Any binder to this site on a UBA domain-containing protein from Pentapetalae faces a mixed surface: helices and a short loop present greasy methionine, leucine and phenylalanine side chains close to charged groups. The chemical problem is to cover the hydrocarbon without stripping water from polar groups that find no new partner.

Target: MSRQTSPGSSGDPIADKYITSGLNRDAVPLAVANFGDNPTKVREFADHYTRLRDMGFSSNAVGEALLMFDNDTEKALAYLLNNSS

Starting nanobody: DVQLVESGGGLVQAGGSLRLSCAASGFTFSKAPMYWGRQAPGKGREWVSGIDSDDTLKAYASSVKGRFTISRDNAKNTLYLQMNNLKPEDTALYYCVKPKHKGVTRFDLDDEYQYWGQGTQVTVSS

Numbering runs sequentially along each chain, with no antibody scheme. Structures and binding outcomes alike come from computation rather than measurement.

Initially, the binder's Pro33, Tyr35, Asp52 and Leu57 surround target Met55, while its Trp47 and Ala59 rest on the helix carrying target Leu77 and Leu81. Each step makes swaps in the parent, the best binder so far, and only an improvement is carried forward.

## Step 1: CDR2 and CDR3

With Gly50→Val, Val104→Asn and Thr105→Gly, the modelled interaction gets stronger, and this becomes the parent. In CDR2, valine packs against target Leu77 and Leu81, which glycine only grazed. In CDR3, position 104 loses its backbone hydrogen bond to target Ser58, and position 105 stays marginal. Filling hydrophobic space plausibly outweighs that loss, though no swap is tested alone.

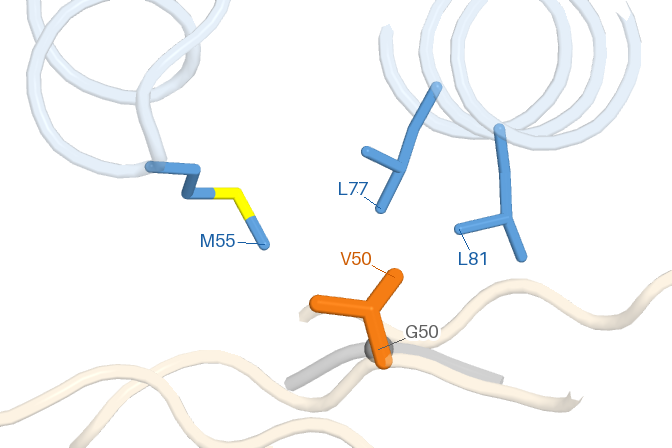
Gly50→Val beside target Met55, Leu77 and Leu81, with the old side chain gray, the new one orange and target residues blue. Each close-up shows one of several predicted models, with close polar atoms joined by dashes; a bond that most other predictions lack is treated as absent in the text.

## Step 2: Positions 31, 50, 52 and 102

Lys31→Tyr, Val50→Gly, Asp52→Leu and Lys102→Gly weaken the modelled interaction. The valine's packing disappears, along with salt bridges from binder Asp52 to target Arg51 and binder Lys102 to target Asp54. The pose shifts, and new contacts, including Leu52 against target Met55, apparently cannot compensate.

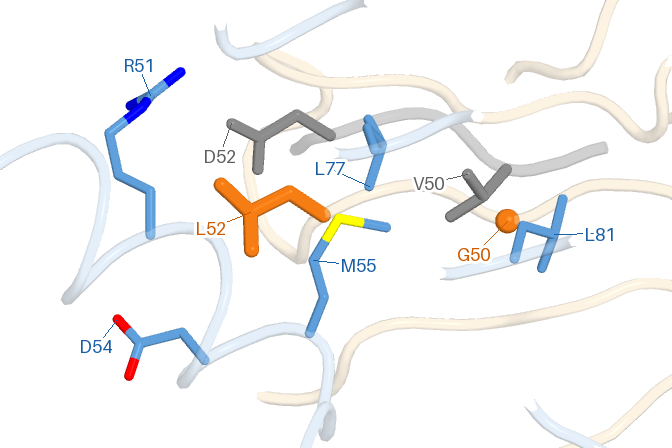
Asp52→Leu and Val50→Gly near target Arg51, Asp54, Met55, Leu77 and Leu81.

## Step 3: Smaller residues and arginines

After Tyr35→Gly, Leu57→Ala, Asn104→Arg and Phe107→Arg, the modelled interaction is weaker. Tyrosine's hydrogen bond to the target Met55 backbone goes, as does phenylalanine's packing on target Gly56 and Phe57. Alanine is too short to replace leucine against target Arg51, Thr73, Glu74 and Leu77, and neither arginine finds a firm partner.

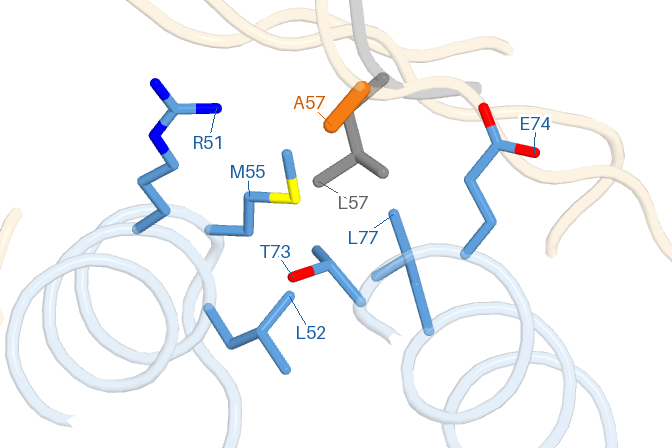
Leu57→Ala among target Arg51, Met55, Thr73, Glu74 and Leu77.

## Step 4: Aspartate at 57

Tyr35→Ser, Leu57→Asp, Gly103→Ile and Asp108→Tyr make the modelled interaction much weaker. No reliable pose emerges, so the new contacts are unknown. In the parent's geometry, aspartate would put negative charge beside target Leu77 and Glu74, and serine would probably fall short of tyrosine's backbone partner.

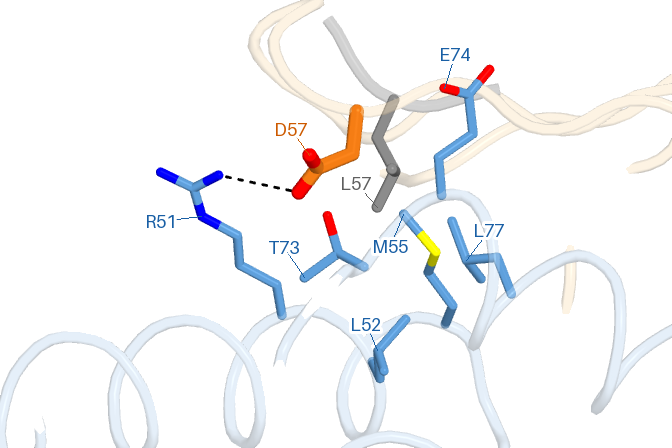
Leu57→Asp near target Arg51, Thr73, Glu74 and Leu77.

## Step 5: Positions 50 and 104

For Val50→Gly with Asn104→Leu, the modelled interaction weakens. Glycine gives up the packing on target Leu77 and Leu81, while leucine makes no lasting contact. Since the asparagine only brushed target Gly56, losing valine is the likelier cause.

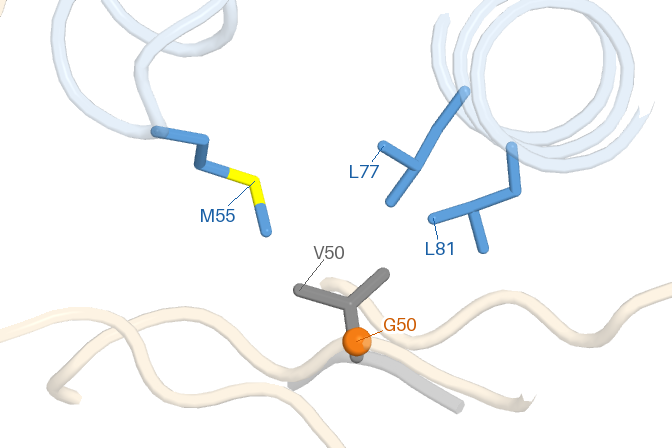
Val50→Gly opposite target Met55, Leu77 and Leu81.

## Step 6: Lysine at 57

Ile51→Val, Leu57→Lys, Gly105→Leu and Arg106→Phe leave a far weaker modelled interaction and no dependable pose. Of the residues replaced, only Leu57 packed firmly. Lysine there would bring positive charge toward target Arg51 and Leu77, a possible cost that cannot be separated from the other swaps.

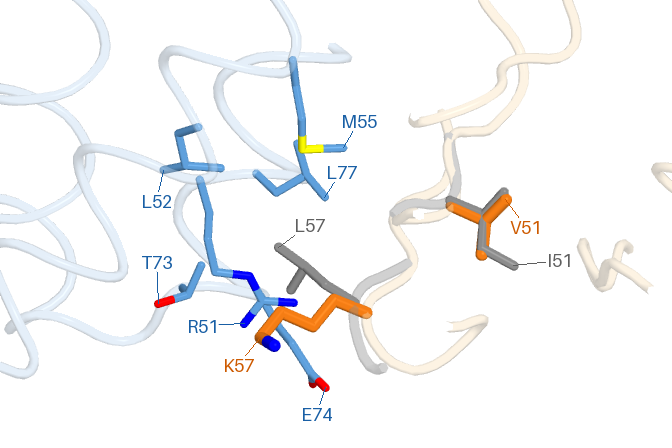
Leu57→Lys and Ile51→Val, laid onto the parent's pose, near target Arg51, Met55, Glu74 and Leu77.

## Step 7: All three CDRs

Under Pro33→Leu, Asp54→Ser, Gly103→Asp and Phe107→Ser, the modelled interaction falls sharply. The placement becomes uncertain, leaving only the old contacts as clues. Proline sat against target Met55 and phenylalanine against target Gly56 and Phe57, so the swaps may disturb neighbouring nonpolar contacts at once.

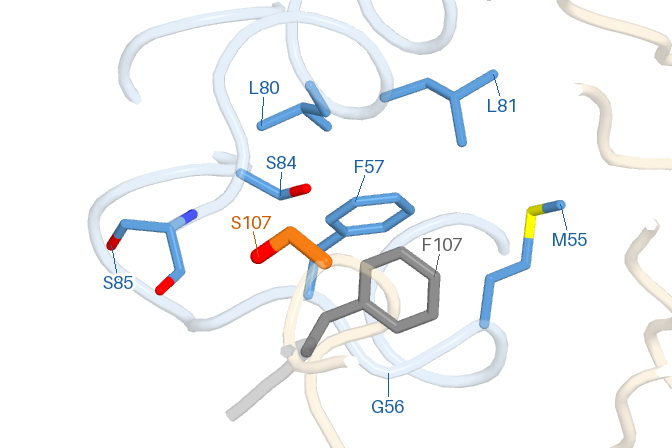
Phe107→Ser, laid onto the parent's pose, near target Gly56, Phe57, Leu81 and Ser84.

## Step 8: Positions 50, 59 and 107

Val50→Met, Ala59→Lys and Phe107→Thr greatly weaken the modelled interaction, and no convincing pose remains. Valine and alanine lay against the target helix, meeting at its Leu77. Longer side chains may crowd that surface, while threonine offers much less covering area than phenylalanine.

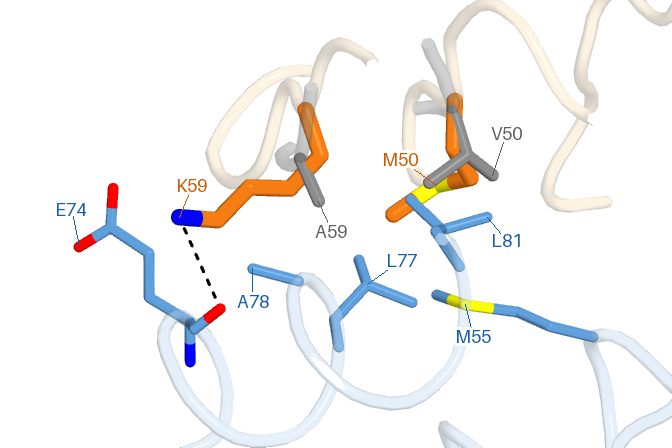
Ala59→Lys and Val50→Met beside target Glu74, Leu77, Ala78 and Leu81.

## Step 9: Charges in CDR3

The set Val50→Gly, Thr56→Ser, Lys102→Gly and Gly105→Asp gives a weaker modelled interaction. Serine preserves the hydrogen bond to target Arg51, and aspartate gains a salt bridge to target Arg53. However, lysine's bridge to target Asp54 and valine's packing both vanish. A new ion pair does not guarantee a net gain.

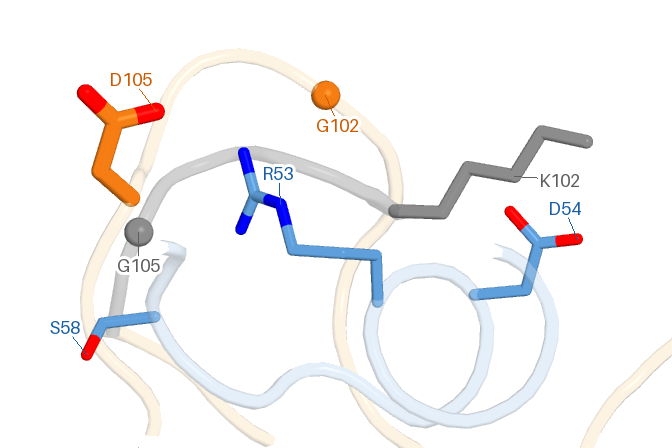
Gly105→Asp and Lys102→Gly near target Arg53, Asp54 and Ser58.

## Step 10: Glutamate at 59

With Ile51→Ala, Ala59→Glu and Phe107→His, the modelled interaction becomes much weaker, without a trustworthy pose. Alanine at 59 fitted against target Leu77 and Ala78; glutamate would add bulk and charge there, near the like-charged target Glu74. Shrinking Ile51, which hardly met the target, might instead unsettle the nanobody itself.

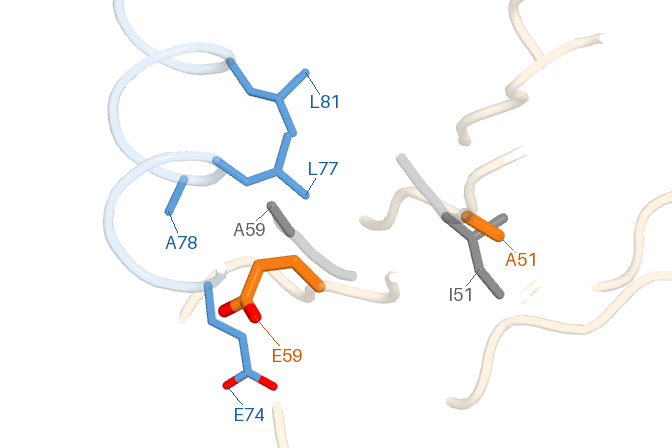
Ala59→Glu and Ile51→Ala near target Glu74, Leu77, Ala78 and Leu81.

## Step 11: Neighbours in CDR3

Phe107→His and Asp108→Ser strengthen the modelled interaction, giving a new parent. Histidine only skims target Gly56, but serine now lightly meets target Gly56, Phe57 and Ser58, and binder Leu109 packs on target Phe57. Removing the charge may let CDR3 settle closer. Histidine is evidently tolerated here, which points to the other swaps in step 10.

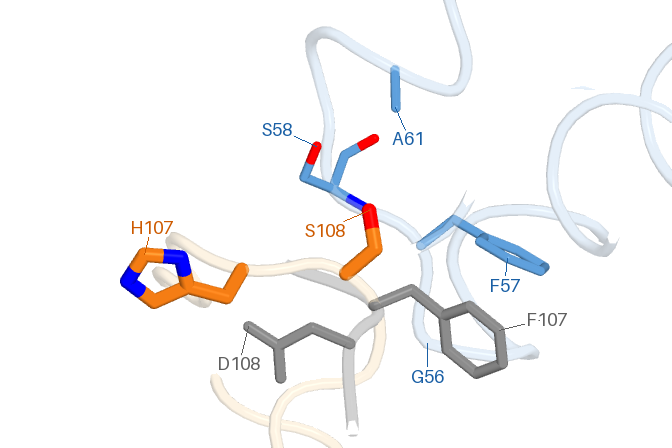
Phe107→His and Asp108→Ser, with the old binder laid onto the new pose, beside target Gly56, Phe57 and Ser58.

## Step 12: Positions 31 and 52

Lys31→Tyr plus Asp52→Leu produces a far weaker modelled interaction and no credible pose. Lysine had no stable contact, whereas aspartate paired with target Arg51 and packed on target Met55. Leucine cannot replace the charge, making position 52 the main suspect, though both swaps also appeared in step 2 with a milder result.

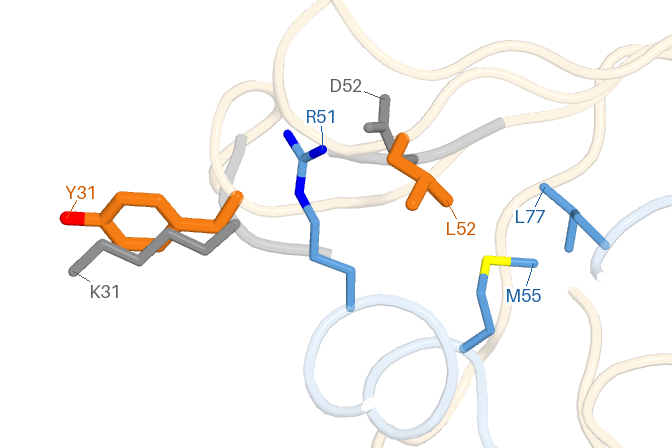
Asp52→Leu and Lys31→Tyr, with target Arg51, Met55 and Leu77.

## Step 13: Isoleucine at 50

Following Val50→Ile, Asp52→Ser and Leu109→Val, the modelled interaction gets weaker. Isoleucine extends valine's packing to target Met55 and Phe57. Yet serine loses the bridge to target Arg51, and the shorter residue at 109 no longer reaches target Phe57. These losses could mask any benefit from isoleucine.

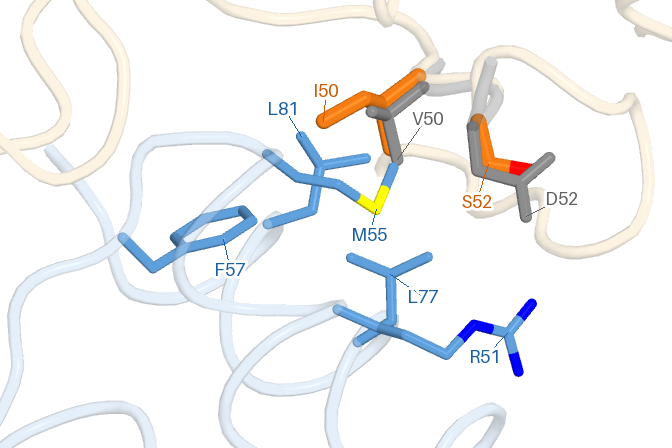
Val50→Ile and Asp52→Ser among target Arg51, Met55, Phe57, Leu77 and Leu81.

## Step 14: Larger side chains

Asp52→Tyr, Ala59→Leu and Ser108→Lys lower the modelled interaction's strength. Tyrosine hydrogen-bonds to target Asp54 and leucine extends to target Glu74, but the salt bridge to target Arg51 is gone. Binder Leu57 also leaves target Arg51 and Met55, suggesting that added bulk displaces existing packing.

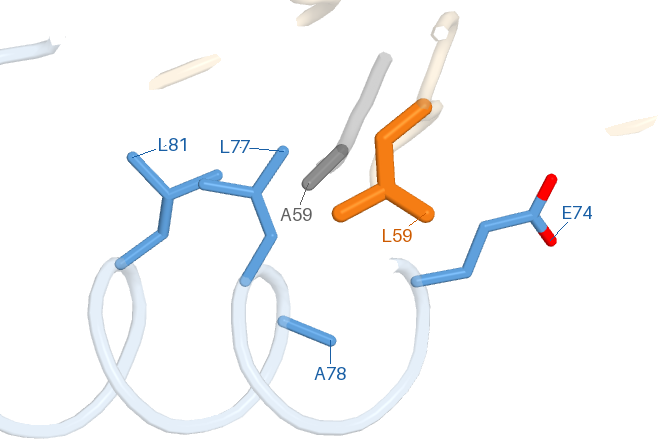
Ala59→Leu against target Glu74, Leu77, Ala78 and Leu81.

## Step 15: Positions 35, 57, 59 and 108

Tyr35→Arg, Leu57→Ile, Ala59→Asn and Ser108→Asp weaken the modelled interaction considerably. In a shifted pose, arginine keeps the hydrogen bond to the target Met55 backbone but loses target Leu81, and isoleucine loses target Glu74 and Leu77. Asparagine gains a hydrogen bond to the target Glu74 backbone. With aspartate back at 108, binder Leu109 leaves target Phe57, consistent with step 11.

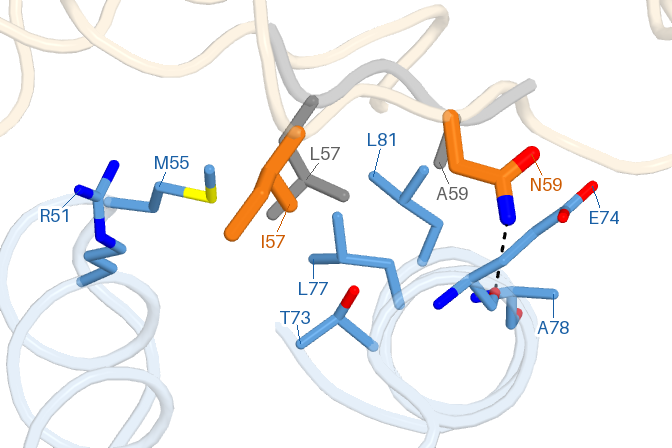
Leu57→Ile and Ala59→Asn near target Arg51, Met55, Glu74, Leu77 and Ala78.

## Step 16: Glutamate at 52

The modelled interaction with Tyr35→Met, Asp52→Glu and Ala59→Ser is weaker. Glutamate retains the bridge to target Arg51, but methionine loses tyrosine's hydrogen bond and serine no longer packs on target Ala78. The pose moves, and the backbone of binder Tyr60 loses its hydrogen bond to target Asn82. Preserving the charge pair is apparently insufficient.

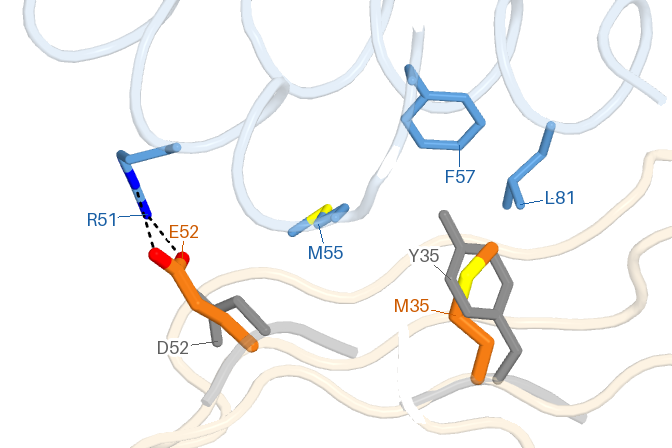
Tyr35→Met and Asp52→Glu beside target Arg51, Met55, Phe57 and Leu81.

## Step 17: The CDR2 turn and position 107

Asp54→Thr, Asp55→Gly, Thr56→Asp and His107→Phe make the modelled interaction stronger, and this variant takes over as parent. Phenylalanine packs on target Phe57, Leu81 and Ser84, while the backbones of binder 106 and 107 hydrogen-bond to target Gly56. The CDR2 swaps touch little and give up a hydrogen bond to target Arg51. The ring, now beside Ser108, seems better seated than it was before step 11, although its contribution is not isolated.

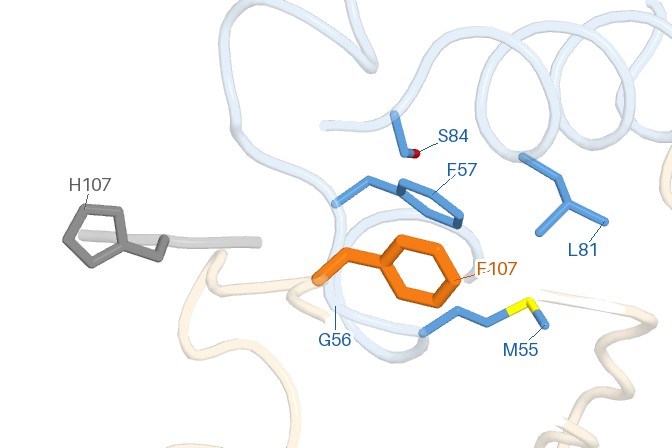
His107→Phe, with the old binder laid onto the new pose, among target Gly56, Phe57, Leu81 and Ser84.

## Step 18: Positions 35, 52 and 107

With Tyr35→Phe, Asp52→Ser and Phe107→Ile, the modelled interaction loses strength. Without its hydroxyl, the ring at 35 packs on target Phe57 and Leu81 but cannot hydrogen-bond to target Met55. Isoleucine misses target Leu81 and Ser84 and loses the backbone bond to target Gly56. Binder Asp56 takes over the bridge to target Arg51, seemingly without offsetting these losses.

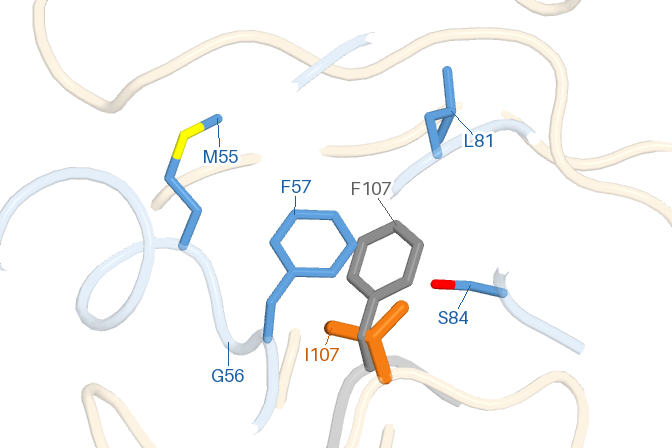
Phe107→Ile near target Met55, Gly56, Phe57, Leu81 and Ser84.

## Step 19: Glycines at 50, 102 and 106

Val50→Gly, Lys102→Gly and Arg106→Gly yield a weaker modelled interaction. Packing fades between position 50 and target Met55, Leu77 and Leu81, and between position 102 and target Asp54. Position 106 loses its backbone bond to target Gly56, perhaps because glycine loosens the loop.

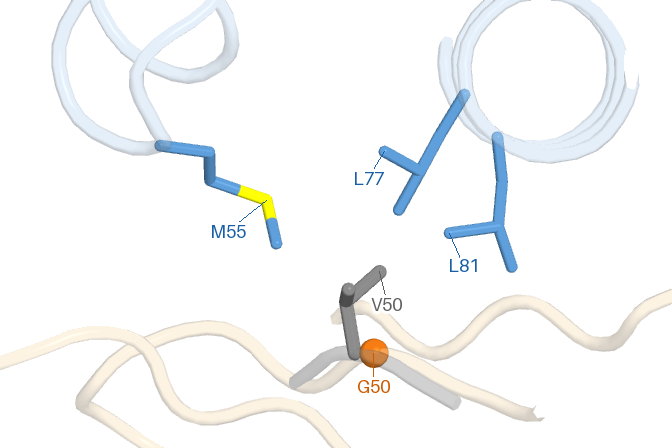
Val50→Gly facing target Met55, Leu77 and Leu81.

## What this target wants

The best design comes from step 17, with a confidently predicted interface and a much stronger modelled interaction than the start.

Final nanobody: DVQLVESGGGLVQAGGSLRLSCAASGFTFSKAPMYWGRQAPGKGREWVSVIDSTGDLKAYASSVKGRFTISRDNAKNTLYLQMNNLKPEDTALYYCVKPKHKGNGRFSLDDEYQYWGQGTQVTVSS

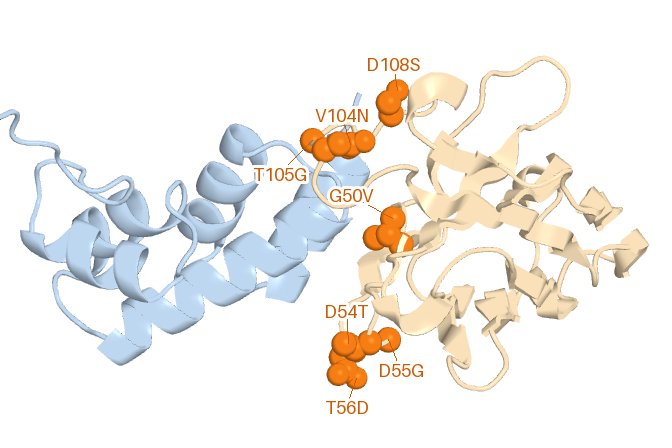
The whole final complex, with the target pale blue, the binder pale orange and side chains that differ from the start as orange spheres.

The predictions favor close nonpolar cover for target Met55, Leu77, Ala78 and Leu81. On the binder, that means a compact branched valine at 50, leucine at 57 and a small alanine at 59, supported by Pro33 and Trp47. In CDR3, they favor phenylalanine at 107, reaching target Phe57 and Leu81, beside a small neutral residue at 108.

Around this core, they favor specific polar partners: binder Tyr35 for the target Met55 backbone, binder Asp52 for target Arg51, and binder Lys102 beside target Asp54. Backbone groups of binder 106 and 107 hold target Gly56, and those of binder Tyr60 and Ser62 hold target Asn82.

They disfavor glycine at 50, charge at 57, bulk or charge at 59, and removing the hydroxyl at 35 or the acid at 52. Because the swaps come in groups, these preferences are inferences from recurring patterns.